The target was the plasmid stabilization system protein ParE from Parabacteroides.

Target sequence: MNNGYNIEWSDQATLDFEEIVQFLFNIWGETIVRKFVRSVDNELIRISTFPYAFPASSLKTGIRRCVLSKFNTIYYQVKDQTIYIVTIHDNRSNPELLKKKL

Starting binder sequence: MLERFKRELTKIFEKSIREYPAAAKKLRRYLRKIKRAKDLEELKDVLIEVYDDHMSAPLDDPLAKVDDEFFDVVARIQFEIRKELAAEAAQ

Co-folded model of the target and the binder:
């Protein structure tokens, strides 16, 4: 926005987003899904505005993390003028799965 | 079905009230709504409120510290409620 950062989604992050949406819809319904989608959109705006304001991840050099909630965290990388969304992680899942996605 | 779900929810809410005193005031508020729910639709809506509040809570909010067992039980019961409501609509 202010800085002209492009947002690109990895294949993994796209799959993660779709899986989370399906899970939320099946258990909690459309209203919760819409709030989740809006939350992701809002945080992507914040990431593109202040790409270095969010903590670096200790799991891999160059990866930063933006916590959406106790349930989900966006892992991303800043490459030139691109915000590369690596994964949207389920915070309660197996930590070995996160390492593989990064 | 309603009363069984209420009993299961009461158990996990009371356990969490004991384990997370800083969240107890909010958890008791939800528990009162659970006990007052007159049907499965009302109970479903209370559980959506519980989940929504946790999804929106800042990480330093006492509500965010409540453990995964609580949410697994609440999510399982919500899933069962939605299945029961779908079965009733199909009749």
């Amino acid at each position: 926005m202010n800085n002209g950062y492009n947002i690109e989604w990895s294949d993994q992050a796209t799959l993660d987003f779709e899986e989370i949406v399906q899970f939320l819809f099946n258990i909690w319904g459309e209203t919760i899904v819409r709030k989740f989608v809006r939350s992701v959109d809002n945080e992507l705006i914040r990431i593109s505005t202040f790409p270095y304001a969010f903590p670096a991840s200790s799991l891999k050099t160059g990866i930063r993390r933006c916590v959406l909630s106790k349930f989900n965290t966006i892992y991303y990388q800043v490459k030139d003028q691109t915000i590369y969304i690596v994964t949207i992680h389920d915070n309660r899942s197996n930590p070995e799965l996160l390492k593989k996605k990064l | 079905m309603l009363e069984r779900f209420k009993r299961e929810l009461t158990k996990i809410f009371e356990k969490s009230i004991r384990e997370y005193p800083a969240a107890a005031k909010k958890l008791r508020r939800y528990l009162r709504k659970i006990k007052r729910a007159k049907d499965l639709e009302e109970l479903k809506d209370v559980l959506i409120e519980v989940y929504d509040d946790h999804m929106s809570a800042p990480l330093d909010d006492p509500l965010a510290k409540v453990d995964d067992e609580f949410f697994d039980v609440v999510a399982r019961i919500q899933f069962e409620i939605r299945k029961e409501l779908a079965a009733e609509a199909a009749q």

All structures and binding effects described here were computed, and none came from measurements.

The Y51F and V74I variant was predicted to bind better than the starting design, and it became the incumbent. On the binder's third helix, F51 kept the tyrosine's contacts with target L24, W28, I32 and F71, a nonpolar patch that may have had little use for a hydroxyl. On the fourth helix, the longer I74 rested against target W28, which valine had only grazed. Binder D68 also gained a salt bridge to target R92. Either swap could have supplied the benefit.

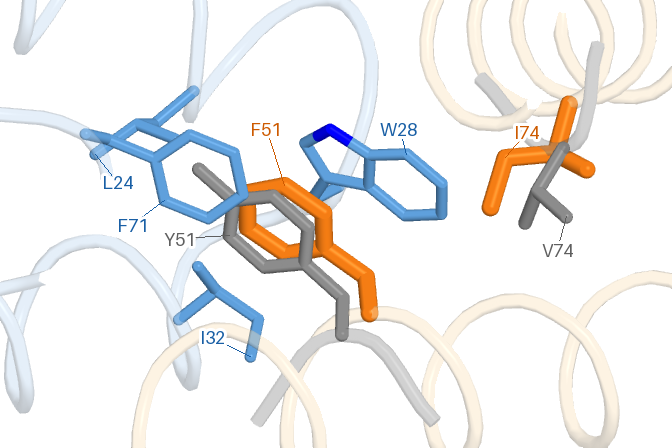
Binder swaps Y51F and V74I beside target L24, W28, I32 and F71, with old side chains in gray, new ones in orange and target residues in blue. Each close-up shows one of several predicted models, with close polar atoms joined by dashes; the text goes by what most predictions agree on, which may be fewer bonds.

In the D52Q and D72N variant, the modelled interaction was weakened, and the incumbent stayed. Both swaps replaced an acid with a neutral amide. On the third helix, Q52 still lay against target I32 and K35 but lacked the aspartate's salt bridge to K35. On the fourth, N72 gave up the bridge to target R92 and made no lasting contact. The charge pairs probably mattered, though their separate worth was unresolved.

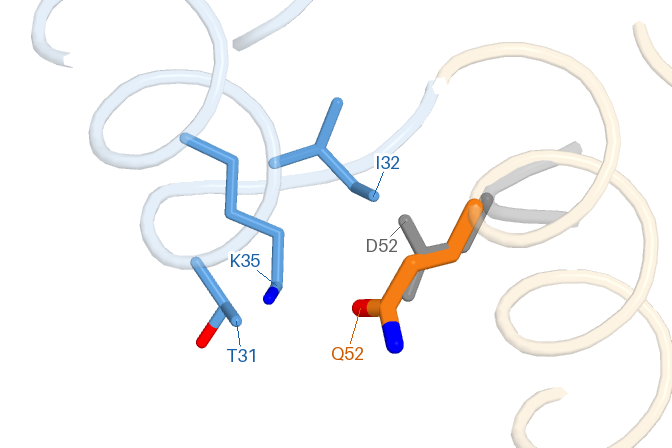
Binder swap D52Q with target T31, I32 and K35.

Carrying I48V and H54M, both on the third helix, the binder was predicted to be stronger than the incumbent, and both swaps were kept. V48 touched target W28 as well as I32, despite being smaller. M54 settled against target F71, whereas histidine had only brushed K70 and F71. The binder's own F71, on the fourth helix, gained contacts with target F23, W28 and R92. Together the swaps may have let the nonpolar surfaces fit more closely.

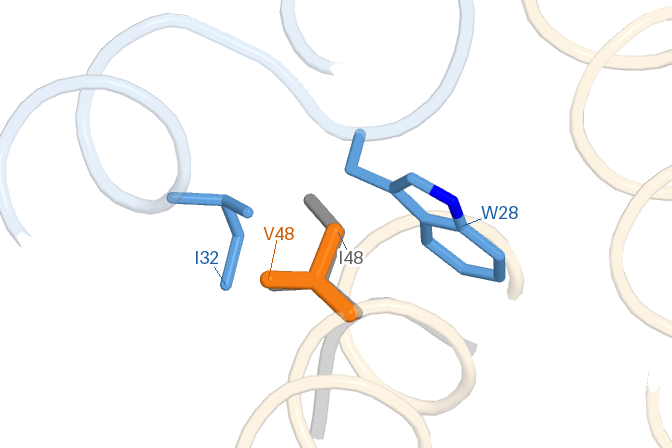
Binder swap I48V with target W28 and I32.

The pair F51W and L59W fell far below the incumbent in predicted binding and was dropped. W51 lost target L24. In the loop between the third and fourth helices, L59 had lain against target V67 and K70, but tryptophan found no stable partner. Binder M54 also lost target F71, binder M55 lost target I32, and binder F71 traded target F23 for K70. The large rings probably disturbed the fit beyond their own positions.

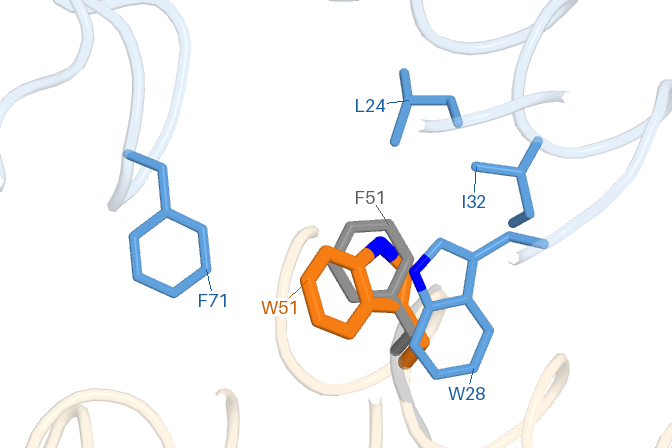
Binder swap F51W with target L24, W28, I32 and F71.

The F51Y and D68N variant was expected to leave the binder less able to bind, so the incumbent stood. The restored tyrosine kept target L24, W28 and I32 but missed target F71. On the fourth helix, N68 stayed against target R92 without the charge needed for a salt bridge. Binder M54, M55 and F71 shifted as in the previous variant. Either the returning hydroxyl or the missing charge could have been responsible.

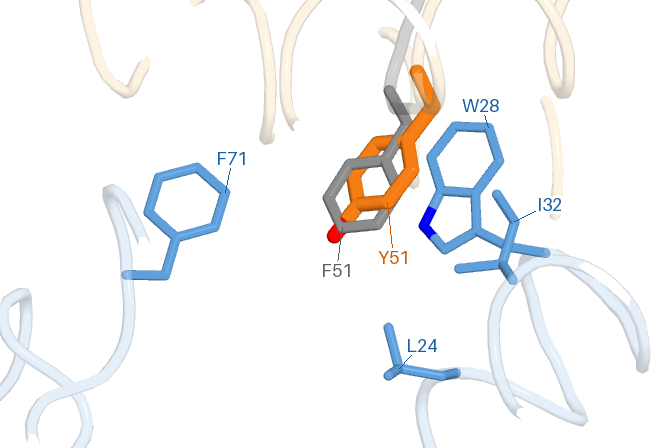
Binder swap F51Y with target L24, W28, I32 and F71.

In the M55R and I74L variant, predicted binding was roughly preserved, and the swaps were not adopted. On the third helix, R55 kept the methionine's contact with target F71, perhaps through its long nonpolar stem, but let go of I32. L74 met target W28 as isoleucine had. Binder M54 lost target F71, while binder F71 exchanged target F23 and W28 for K70. The contacts did not explain why these losses cost so little.

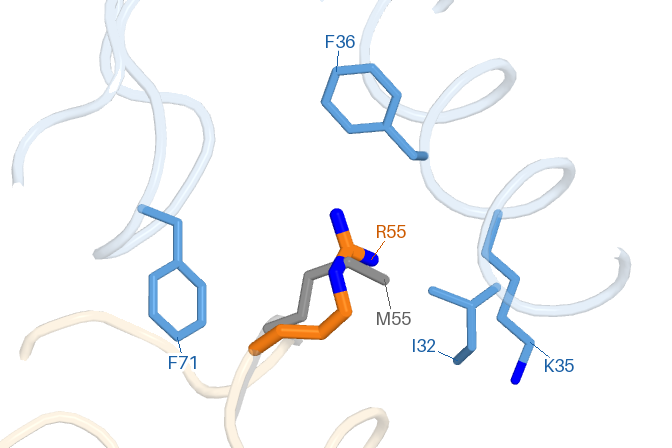
Binder swap M55R with target I32, K35, F36 and F71.

With V48H and L59I, the binder was predicted to be weaker than the incumbent, which remained in place. The more polar H48 kept target I32 but lost W28. I59 only skimmed target V67, S69 and K70, possibly because isoleucine branches closer to the backbone than leucine and fills space differently. Binder F71 also lost target W28, and a new contact between binder A75 and target I27 apparently did not compensate.

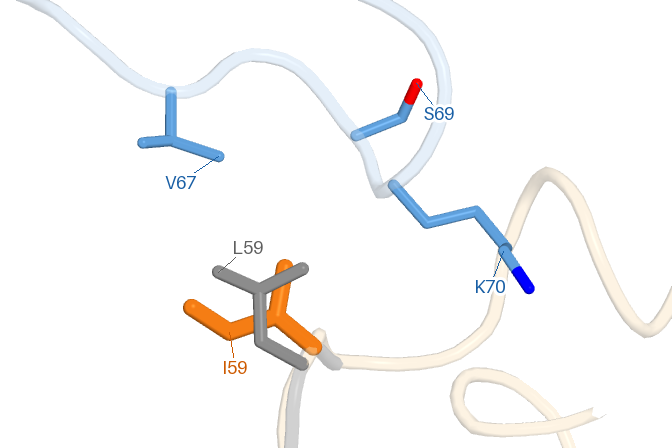
Binder swap L59I with target V67, S69 and K70.

The combination of F51W and F79W trailed the incumbent in computed binding and was set aside. W51 reached target F23 but again lost L24. On the fourth helix, F79 had rested on target I27, which tryptophan hardly reached. The contacts of binder M54, M55 and F71 changed just as in the earlier F51W variant, suggesting that tryptophan fitted position 51 poorly, although it was never tried alone.

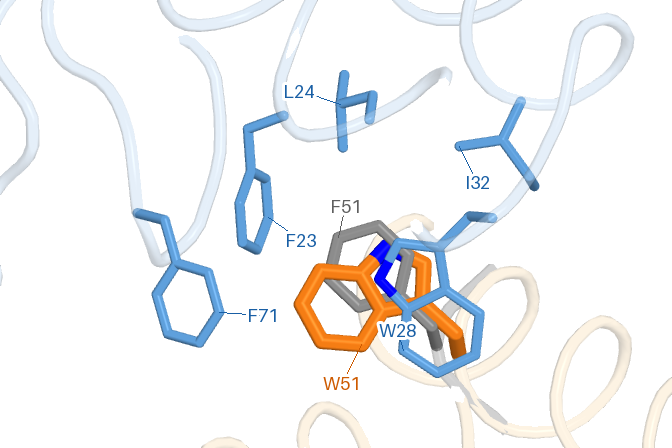
Binder swap F51W with target F23, L24, W28, I32 and F71.

The D68I and Q78R variant was predicted to leave the binder far less able to bind, and it was discarded. The complex could not be modelled reliably, so its contacts were unknown. In the incumbent, D68 had paired with target R92, and Q78, also on the fourth helix, had lain against target I27 and W28. Removing the acid, placing a long charged side chain by that nonpolar pair, or both might account for the drop.

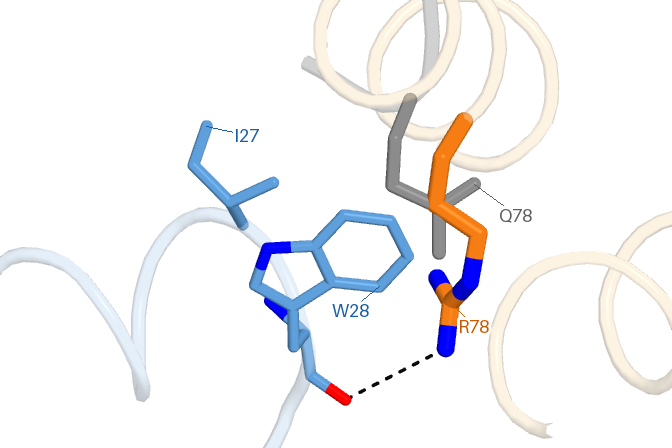
Binder swap Q78R with target I27 and W28.

In the L47A and D52E variant, the predicted interaction was greatly weakened, and the incumbent was retained. Again no dependable placement on the target emerged. L47, on the third helix, had only grazed target W28, but may have supported the binder's own fold. Glutamate kept the charge with which D52 had bridged to target K35, though its extra length may have been awkward beside target I32. Neither explanation could be confirmed.

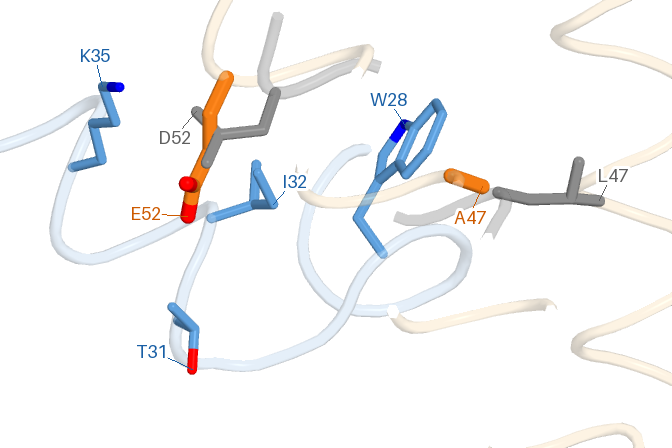
Binder swaps L47A and D52E with target W28, T31, I32 and K35.

Carrying F51L and F71L, the binder was expected to be weaker than the incumbent, and neither swap was kept. L51 lost target L24. L71 held on to target F71 and R92 but lost F23 and W28, and binder D52 slipped off target I32. Binder A75 and R82 picked up target W28, and R82 gained a hydrogen bond to the target's F25 backbone. Even so, the leucines seemed too small to replace the aromatic rings.

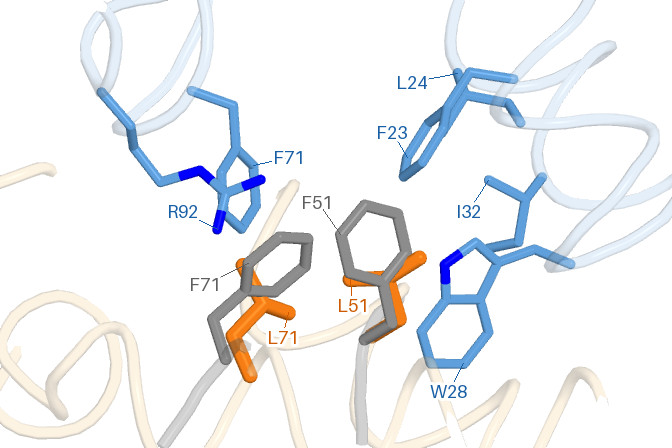
Binder swaps F51L and F71L with target F23, L24, W28, I32, F71 and R92.

The loop swaps L59Y and K65E came out behind the incumbent in predicted binding and were not carried forward. Like tryptophan before it, Y59 lost the leucine's hold on target V67 and K70, suggesting that this spot did not suit a large ring. K65 had been marginally in touch with target K70, and glutamate formed no lasting contact despite the complementary charge. Binder M54 lost target F71, and binder F71 lost target F23 and W28.

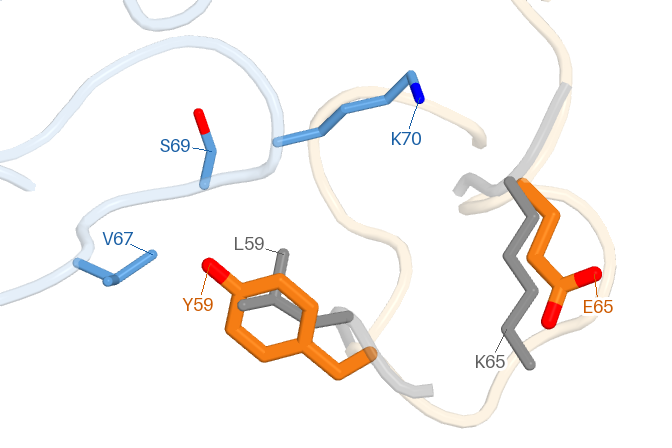
Binder swaps L59Y and K65E with target V67, S69 and K70.

The A64T and I77V variant was predicted to leave the binder better able to bind, and it became the incumbent. In the loop, T64 kept the alanine's backbone hydrogen bond to target K70 and added direct packing against that residue. Binder M54 also gained target K70, although binder L59 lost it and binder F71 lost target W28. Position 77, on the fourth helix, had no persistent target contact before or after. A snugger fit around K70 was plausible, but an indirect effect of V77 could not be excluded.

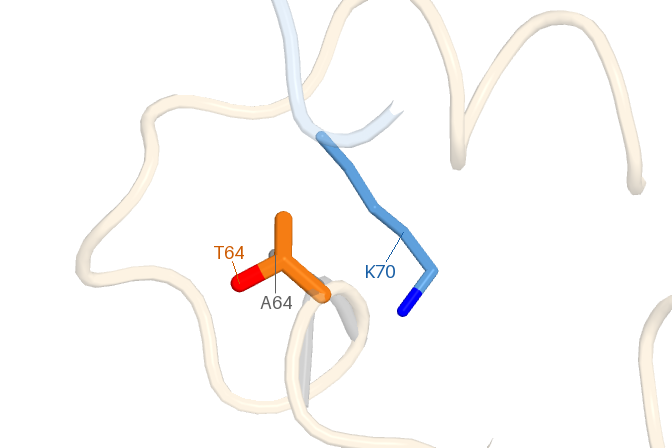
Binder swap A64T with target K70.

In the V48A and Q78E variant, the computed interaction was much weaker, and the incumbent held. The binder's position on the target was too uncertain to assign contacts. Alanine offered less surface to cover target I32 than V48 had, and glutamate brought a charge to the position that had faced target I27 and W28. Both charged replacements for Q78 thus came with steep drops, but each had a second swap alongside it.

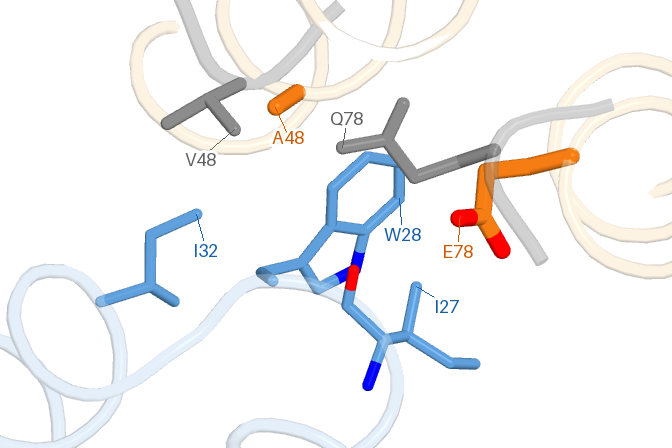
Binder swaps V48A and Q78E with target I27, W28 and I32.

With F51M and R82L, the binder was predicted to be far weaker than the incumbent, and the pair was dropped. M51 kept target W28 and F71 but lost L24 and I32. On the fourth helix, L82 still touched target I27, but its side chain could not make the arginine's hydrogen bond to the target's N26 backbone. Binder M55 gained target F36 and binder S56 hydrogen bonded to target K35, apparently without offsetting the losses.

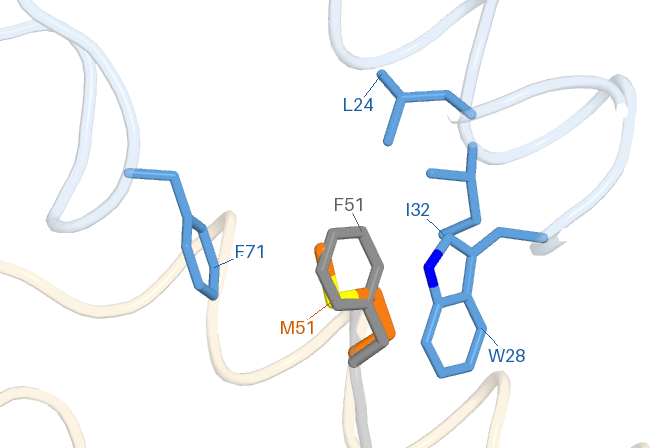
Binder swap F51M with target L24, W28, I32 and F71.

The pair D45E and L85K stood far below the incumbent in predicted binding and was not adopted. Neither position 45, on the third helix, nor 85, on the fourth, held a lasting target contact before or after. Elsewhere, binder D72 lost its salt bridge to target R92, binder Q78 lost target I27 and binder F71 lost target F23, while binder F70 and F71 gained target W28. The helices may have shifted, but the contacts did not show why.

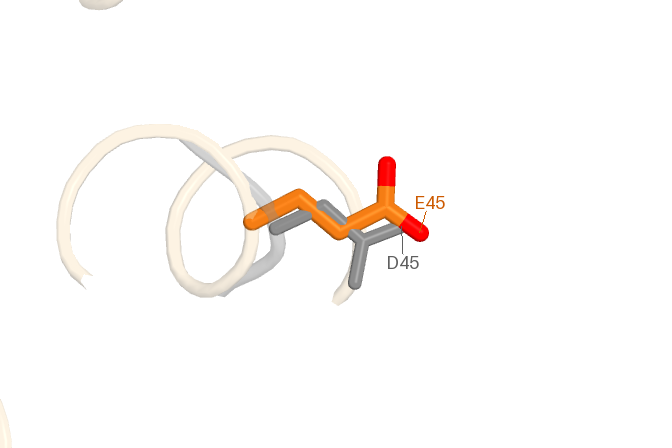
Binder swap D45E, with no target residue near enough to be drawn.

The best design overall carried I48V, Y51F, H54M, A64T, V74I and I77V. It was predicted to bind far better than the start, and its interface was modelled with confidence.

Final binder sequence: MLERFKRELTKIFEKSIREYPAAAKKLRRYLRKIKRAKDLEELKDVLVEVFDDMMSAPLDDPLTKVDDEFFDVIARVQFEIRKELAAEAAQ

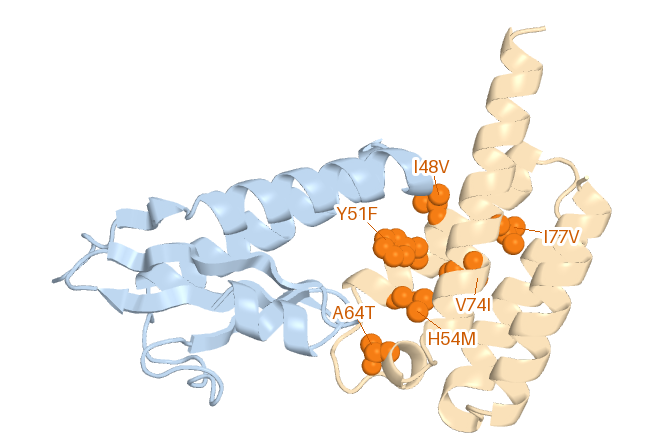
The whole final complex, with the target in pale blue, the binder in pale orange and side chains that differ from the start as orange spheres.

The predictions favored a close-fitting nonpolar face over target F23, L24, I27, W28, I32 and F71. Phenylalanines at binder positions 51 and 71 sat at its center, surrounded by V48, M54, M55, I74, F79 and the uncharged Q78. Around it, they favored aspartate at binder 52 for target K35, aspartates at 68 and 72 for target R92, and arginine at 82 for the target's N26 backbone. In the binder's loop, they favored leucine at 59 against target V67 and S69, and threonine at 64, which like binder V66 made a backbone hydrogen bond to target K70.

Because swaps always came in pairs, the cautions for single positions were inferences. The predictions argued against replacing binder F51 or F71, removing those acids or R82, putting large rings or isoleucine at 59, placing a charge at 78, and using alanine or histidine at 48. Positions 55 and 74 tolerated arginine and leucine together, whereas positions away from the target were not necessarily safe to change.